The target is a glutathione-dependent peroxiredoxin from Rhodobacterales, a member of a family of enzymes that reduce peroxides. Its binding site spans neighbouring helices and a loop, a surface rich in small side chains.

Target sequence: MTISVGDRLPQATFLTLGPDGPEEVTAERFFGAGRAVLIGMPGAFTGTCSSAHLPSVVAAMEQIRARGVDRVAVVTVNDPFVLDAWSRAHGAAEAGVTMLADADAAFTRAMGLVFSAPQRGLIDRSVRYAAIIDDGVVTELDVEQGRGTCDMTGGAAILAKL

The starting design was a helical minibinder of 92 residues: GKYGYQLAMMVYNYVKRNPDRGDKGSKEYKDFMEAFEKFYSGPDLAKHREAFFRAGRRYRRKLLRTDPEFRRFVRSDPDIREMLRDDPDFRR

Computed backbone of the complex, before any changes:
């Protein structure tokens, strides 16, 4: 079943990279109280994610924060080491974007938002989506229909919903 | 067009990542950054969307003509190349 507006986020444990290595962050801890932005992407260092999607979220962070939202997360099916390196390469951590590794795709699969393109080396990855989460519940959700676009899920589209 | 937002954000990303590039004295750069700011700071993002995309297209065309590093950046990415397939400034 694909996640819908009005659904509670599935329970999940993500990985982040702390000073002594990977650390766990649960979906309840990150998304369970207050308003948050959740953005799914196919993967760190991939084309559109690197050239447009992540930069658009970073560019929007000041305005997102001004609208009262401090918790903005990007979720990919990557390990936390690759995701941390990608975050630093694009200034995402400095901007306040939290990178959450769904390393075994369990969260992405529970969301019903998984795709694979084996010919491109992408197995069990997230489709491109953006959601607003209020107290653990999805209150806005946009899923890209095309592989190479982030019009509905980029920073500007997110701001328009806040 | 179809890729207006992605191409505008690609140009924005290029100039942020390359502080010494992009002909930042040019009218095209100044118009693009002004359009970016109106697009991102206004309460009605749809209002300024087309102006931002147009400014991005004009600046991208200038960079394709005048910035060899920008040309190399764009030509090295097959997805960007596909987005620009029919752009006369890119095909030259």
């Amino acid at each position: 079943m694909t996640i819908s507006v009005g659904d509670r986020l599935p329970q999940a444990t993500f990985l982040t990279l702390g000073p002594d290595g990977p650390e766990e962050v649960t979906a309840e801890r990150f998304f369970g109280a207050g308003r948050a932005v959740l953005i799914g992407m196919p993967g760190a260092f991939t084309g559109t994610c690197s050239s447009a999607h992540l930069p658009s979220v970073v560019a929007a962070m000041e305005q997102i924060r001004a609208r009262g939202v401090d918790r903005v997360a990007v979720v990919t099916v990557n390990d936390p080491f690759v995701l941390d390196a990608w975050s630093r390469a694009h200034g995402a951590a400095e901007a306040g974007v939290t990178m959450l590794a769904d390393a075994d795709a369990a969260f992405t699969r529970a969301m019903g938002l998984v795709f694979s393109a084996p010919q491109r080396g992408l197995i069990d990855r997230s489709v491109r989506y953006a959601a607003i989460i209020d107290d653990g519940v999805v209150t806005e959700l946009d899923v890209e229909q095309g592989r190479g676009t982030c019009d509905m899920t980029g920073g500007a589209a997110i701001l328009a919903k806040l | 067009g179809k890729y207006g937002y992605q191409l505008a954000m690609m140009v924005y990303n290029y100039v942020k990542r390359n502080p010494d590039r992009g002909d930042k004295g040019s009218k095209e750069y100044k118009d693009f950054m002004e359009a970016f700011e109106k697009f991102y700071s206004g309460p009605d993002l749809a209002k300024h969307r087309e102006a931002f995309f147009r400014a991005g297209r004009r600046y991208r065309r200038k960079l394709l003509r005048t910035d060899p590093e920008f040309r190399r950046f764009v030509r090295s990415d097959p997805d960007i190349r596909e987005m620009l397939r029919d752009d006369p400034d890119f095909r030259r």

Nothing here was measured; all structures and outcomes were computed. Each round made substitutions in the best binder so far, called the parent.

Round 1 paired Tyr5→Phe with Pro43→Lys and gave a gain in predicted affinity. In the binder's first helix, Tyr5 had hydrogen-bonded to the target backbone at Gly155 and Ala156. Phe5 gave that up but stayed against the target's Ser56 and Cys150 and reached Asp151 and Gly154, suggesting that the ring mattered more than the hydroxyl. Loop position 43 made no lasting contact with either side chain. Both substitutions were kept.

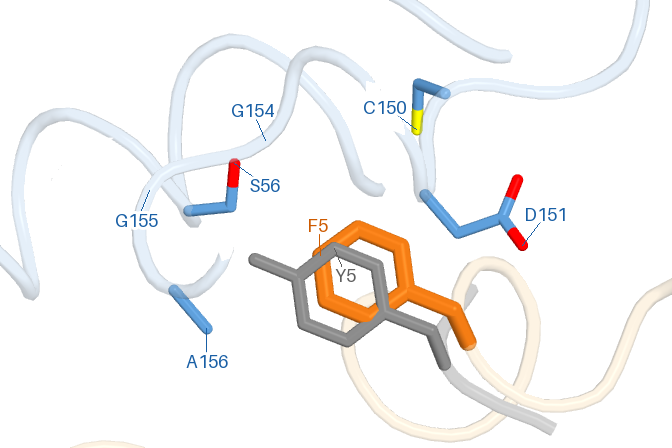
Tyr5→Phe, with the old side chain gray, the new one orange and target residues, including Ser56, Cys150 and Asp151, blue. Here and below, any dashes link polar atoms that lie close in one sampled model; the description keeps to bonds found in a majority of the models.

In round 2, with Arg17→Lys and Arg49→Glu, modelled binding was far weaker than the parent's. Arg17 had rested on the target's His90, while Arg49, in the third helix, formed a salt bridge with the target's Asp151. Glutamate might repel that aspartate, but the model could not place this variant reliably.

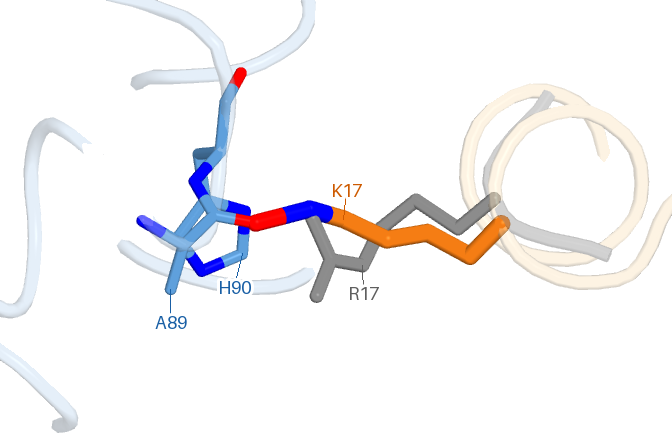
Arg17→Lys beside the target's Ala89 and His90.

Round 3's Tyr40→Arg and Asp77→Glu greatly weakened the predicted interaction, leaving no trustworthy pose. Tyr40, in the second helix, had covered the target's Ser56, Ala59, Ala60, Gly155 and Ala156, whereas Asp77 only grazed the target's Gly47. A flexible, charged arginine probably suits that largely nonpolar patch poorly.

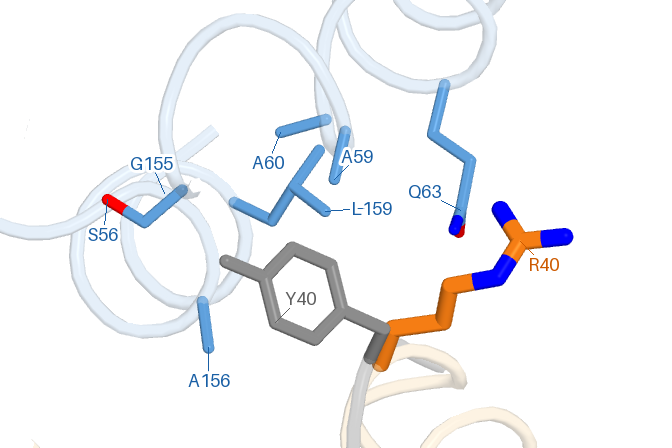
Tyr40→Arg overlaid on the parent's pose, near the target's Ser56, Ala59, Ala60 and Ala156.

Round 4 tried Arg17→His with Arg49→Leu, for a large loss of predicted affinity. The binder's position was again uncertain. Leucine cannot form a salt bridge with the target's Asp151, but the arginine lying on the target's His90 was gone too, so the cause stayed open.

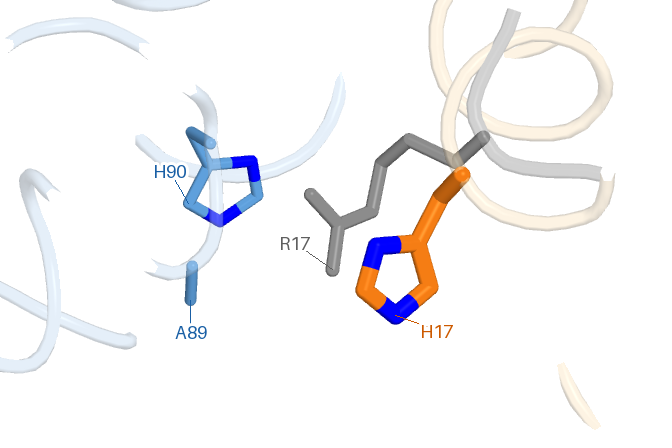
Arg17→His next to the target's Ala89 and His90.

With Leu45→Ile and Arg49→His in round 5, computed binding fell far below the parent's, and no dependable pose emerged. Leu45 had sat against the target's Ala156, where isoleucine's earlier branching might fit differently. Histidine, shorter and mostly neutral, would be a poor substitute for arginine opposite the target's Asp151.

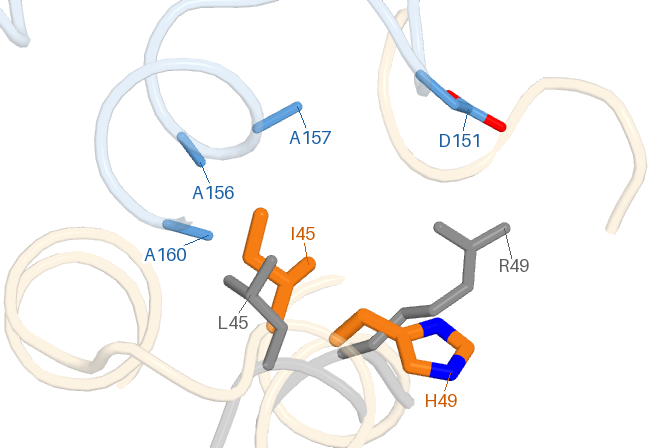
Leu45→Ile and Arg49→His with the target's Asp151, Ala156 and Ala160.

Round 6 brought Lys2→Gly and Ser41→Leu, which weakened the predicted interaction. Position 2 merely brushed the target before and after. Ser41's backbone had hydrogen-bonded to the target's Arg67; Leu41 instead leaned on the target's Gln63, which lost its hydrogen bond to the binder's Tyr40 backbone. Extra bulk may have disturbed this polar edge.

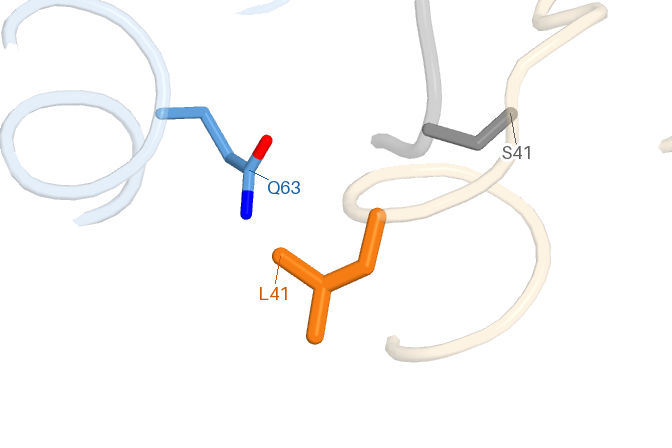
Ser41→Leu beside the target's Gln63.

Round 7 combined Asn13→Thr and Tyr40→Phe for a gain in predicted affinity. Thr13 kept asparagine's contact with the target's Pro55 but moved its hydrogen bond from the target backbone at Ser50 to Ser51. Phe40 covered the same patch as tyrosine without the hydrogen bonds to the target's Ser56 and Gln63, so those appeared dispensable. The binder's Arg17 also gained a hydrogen bond to the target's His90. Both substitutions entered the parent, their separate contributions unknown.

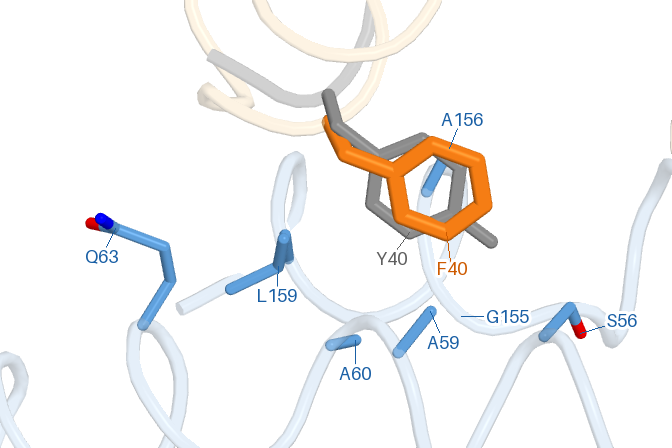
Tyr40→Phe over the target's Ser56, Ala59, Ala60, Gly155 and Ala156.

In round 8, the Phe5→Leu and Gln6→Ile variant was predicted to bind much more weakly. Leu5 only skimmed the target's Cys150 and Asp151, where the ring had packed. Ile6 still touched the target's Ala52 but lost glutamine's contacts with Thr149 and Cys150 and its hydrogen bond to the Gly148 backbone. The binder's Arg49 salt bridge also disappeared. Together, the shorter side chains seemed to loosen the hold on the target loop.

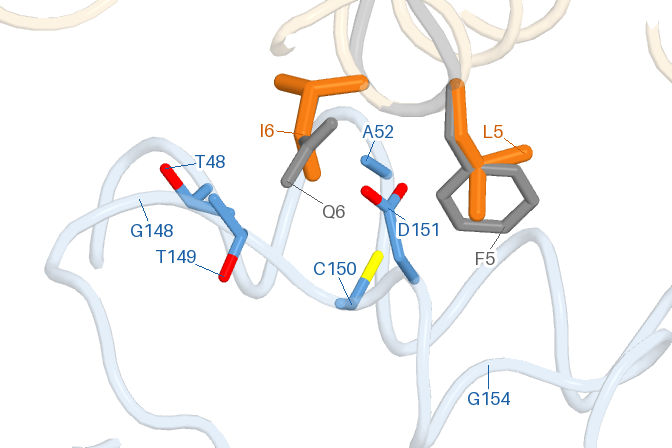
Gln6→Ile and Phe5→Leu along the target loop, including Gly148, Thr149, Cys150 and Asp151.

Round 9's Phe5→Asn and Met9→Asp sharply weakened the modelled interaction, and the binder could not be placed with confidence. Met9 had nestled against the target's Ala52, Pro55 and Ser56. Short polar groups would probably fill neither its space nor the ring's, and burying aspartate's charge is costly.

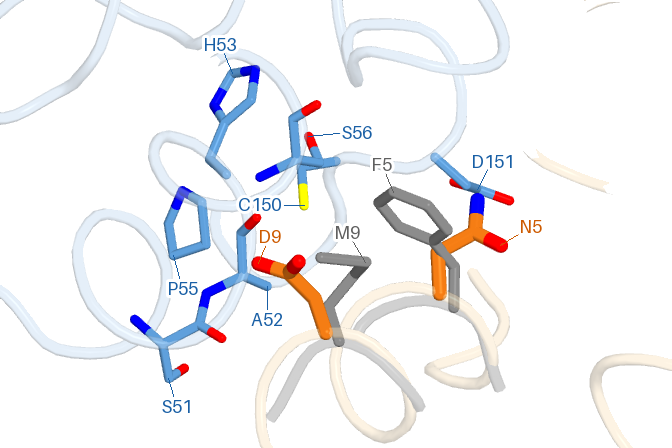
Met9→Asp and Phe5→Asn overlaid on the parent's pose, near the target's Ala52, Pro55, Ser56 and Cys150.

Round 10 introduced Phe40→Trp and Glu82→Tyr, leaving predicted affinity about level. Tryptophan covered phenylalanine's patch and extended to the target's Leu159, while position 82 stayed clear of the target. Gains and losses elsewhere, including the binder's Tyr12 leaving the target's Ala59, may have cancelled out. A larger ring evidently fitted, but the parent was retained.

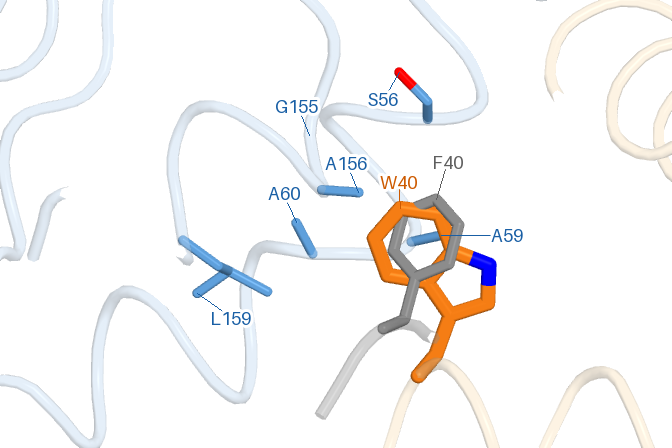
Phe40→Trp against the target's Ala59, Ala60, Ala156 and Leu159.

With Tyr12→Ile and Leu45→Lys in round 11, computed binding was far weaker. Tyr12 had touched the target's Ala59, and Leu45 its Ala156 and Ala160; neither replacement kept a steady contact. Isoleucine probably lacked the reach, and alanines offer lysine's charge no partner. The binder's Ser41 also lost its hydrogen bond to the target's Arg67.

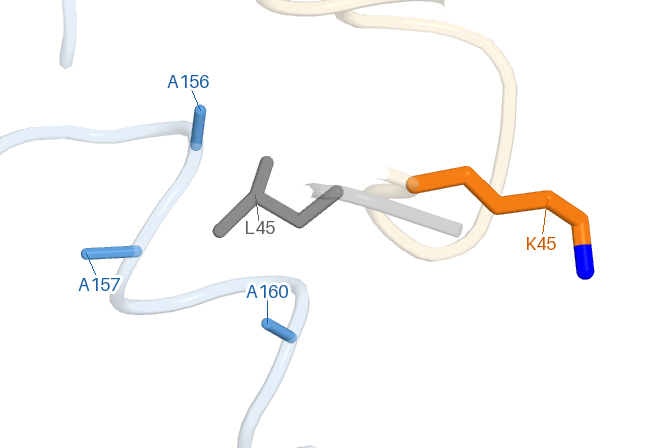
Leu45→Lys near the target's Ala156, Ala157 and Ala160.

Round 12's Met9→Ser and Ser41→Leu greatly weakened the predicted interaction and left the pose unresolved. Leu41 had accompanied a milder loss in an earlier parent, hinting that serine at position 9 added to the damage, perhaps by leaving a gap over the target's Ala52 and Pro55.

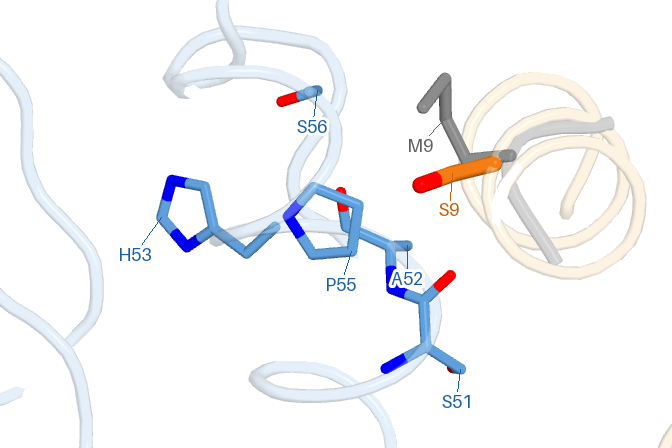
Met9→Ser overlaid on the parent's pose, by the target's Ala52, Pro55 and Ser56.

Round 13 tested Phe5→Tyr with Met9→Tyr, at a large cost in predicted affinity. Tyr9 met the same target residues as methionine, but the binder shifted. Tyr5 hydrogen-bonded to the target's Asp151 while losing Ser56, Cys150 and Gly154, and the binder's Gln6 let go of the target loop. Since the starting design had accommodated Tyr5, the rigid ring at position 9 was the likelier cause.

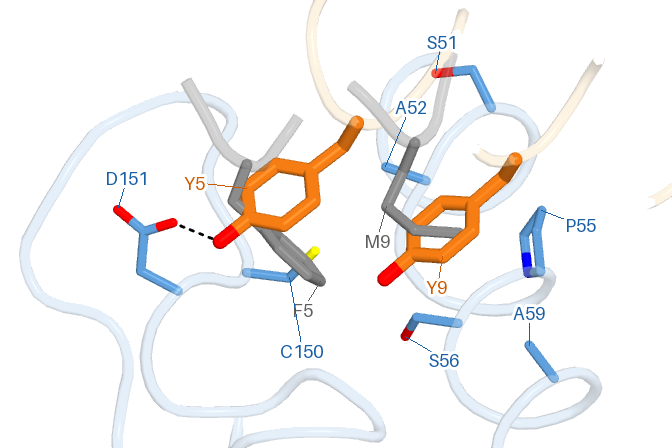
Met9→Tyr and Phe5→Tyr with the target's Ala52, Pro55, Ser56 and Asp151.

In round 14, with Arg49→Glu and Asp79→Met, modelled binding was much weaker than the parent's. Glu49 put a negative charge beside the target's Asp151. In the fifth helix, Met79 traded aspartate's salt bridge with the target's Arg120 for packing on Gly47. Both electrostatic changes plausibly hurt, and the binder's Thr13 lost its hydrogen bond as well.

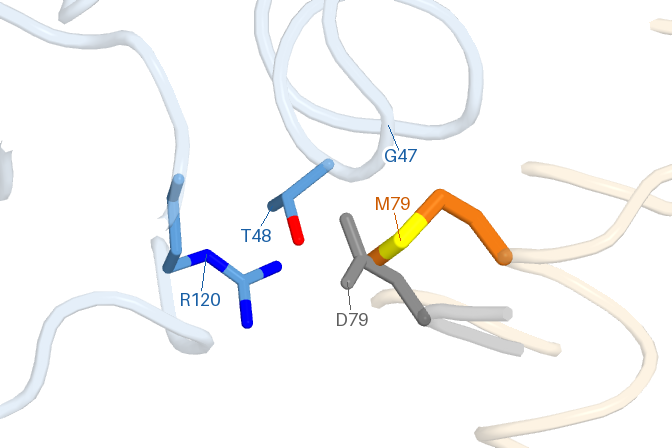
Asp79→Met near the target's Gly47, Thr48 and Arg120.

Round 15's Arg17→Gln and Phe53→Tyr strengthened the predicted interaction, and both were kept. Gln17 gave up arginine's hydrogen bond to the target's His90, only brushing it and Ala89. Tyr53 just reached the target's Asp151, where phenylalanine had made no steady contact, and the binder's Arg49 lost its salt bridge. These contacts did not explain the gain, but they suggested that the bridge was not essential.

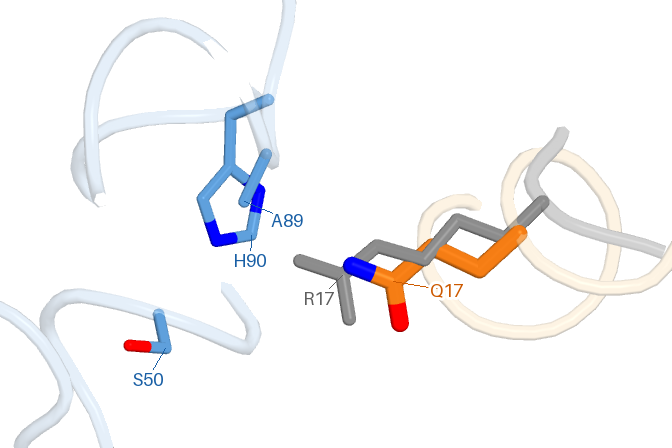
Arg17→Gln beside the target's Ser50, Ala89 and His90.

Round 16 paired Gly22→Ala with Ser41→Pro and produced a large loss of predicted affinity, with no reliable pose. Gly22 lay in a loop without steady target contact, so either substitution could have acted through backbone shape. Proline may have distorted the helix end where Ser41 met the target's Arg67.

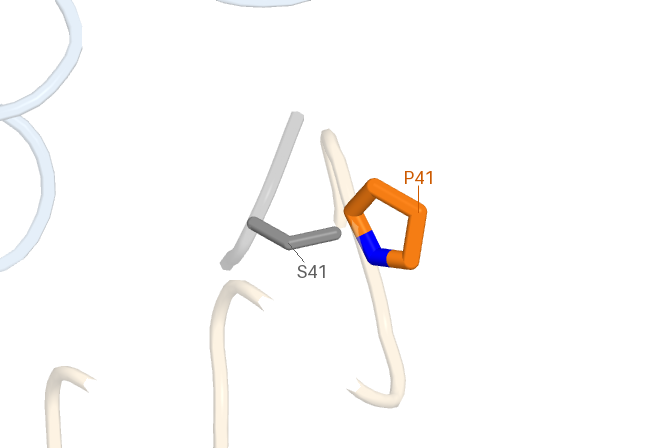
Ser41→Pro overlaid on the parent's pose, with no target residue close enough to draw.

The best design came from round 15 and carried Tyr5→Phe, Asn13→Thr, Arg17→Gln, Tyr40→Phe, Pro43→Lys and Phe53→Tyr. Its predicted binding was far better than the starting design's, with a confidently modelled interface.

Its sequence: GKYGFQLAMMVYTYVKQNPDRGDKGSKEYKDFMEAFEKFFSGKDLAKHREAFYRAGRRYRRKLLRTDPEFRRFVRSDPDIREMLRDDPDFRR

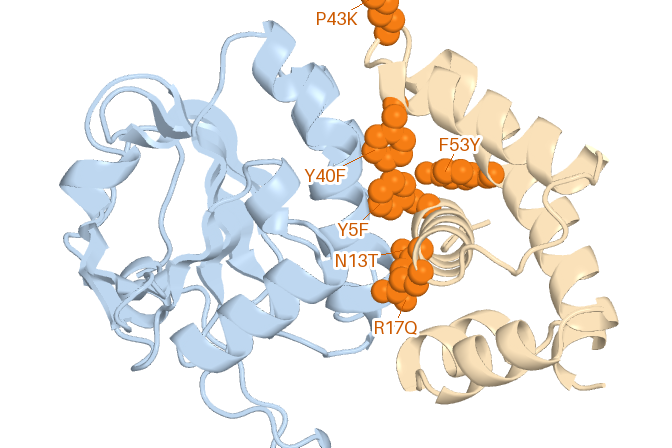
The final complex, with the target pale blue, the binder pale orange and side chains that differ from the start as orange spheres.

For this target, the predictions favored nonpolar binder side chains over its small residues: phenylalanine at position 5 against the target's Ser56 and Cys150, flexible methionine at 9 over Ala52 and Pro55, an aromatic ring at 40 across Ala59, Ala60 and Ala156, and leucine at 45 on Ala156 and Ala160. Around these, the favored binder had Gln6 along the target loop, Tyr12 on the target's Ala59, Thr13 and Ser41 hydrogen-bonding to the target's Ser51 and Arg67 respectively, and Asp79 opposite the target's Arg120. Arg49 looked worth keeping even without its salt bridge, since every variant replacing it fared much worse.

The predictions argued against charges at binder positions 9, 40 and 45, smaller side chains at 5, serine or tyrosine at 9, leucine or proline at 41, and an acid facing the target's Asp151. Because substitutions always came in pairs, each of these preferences remains an inference.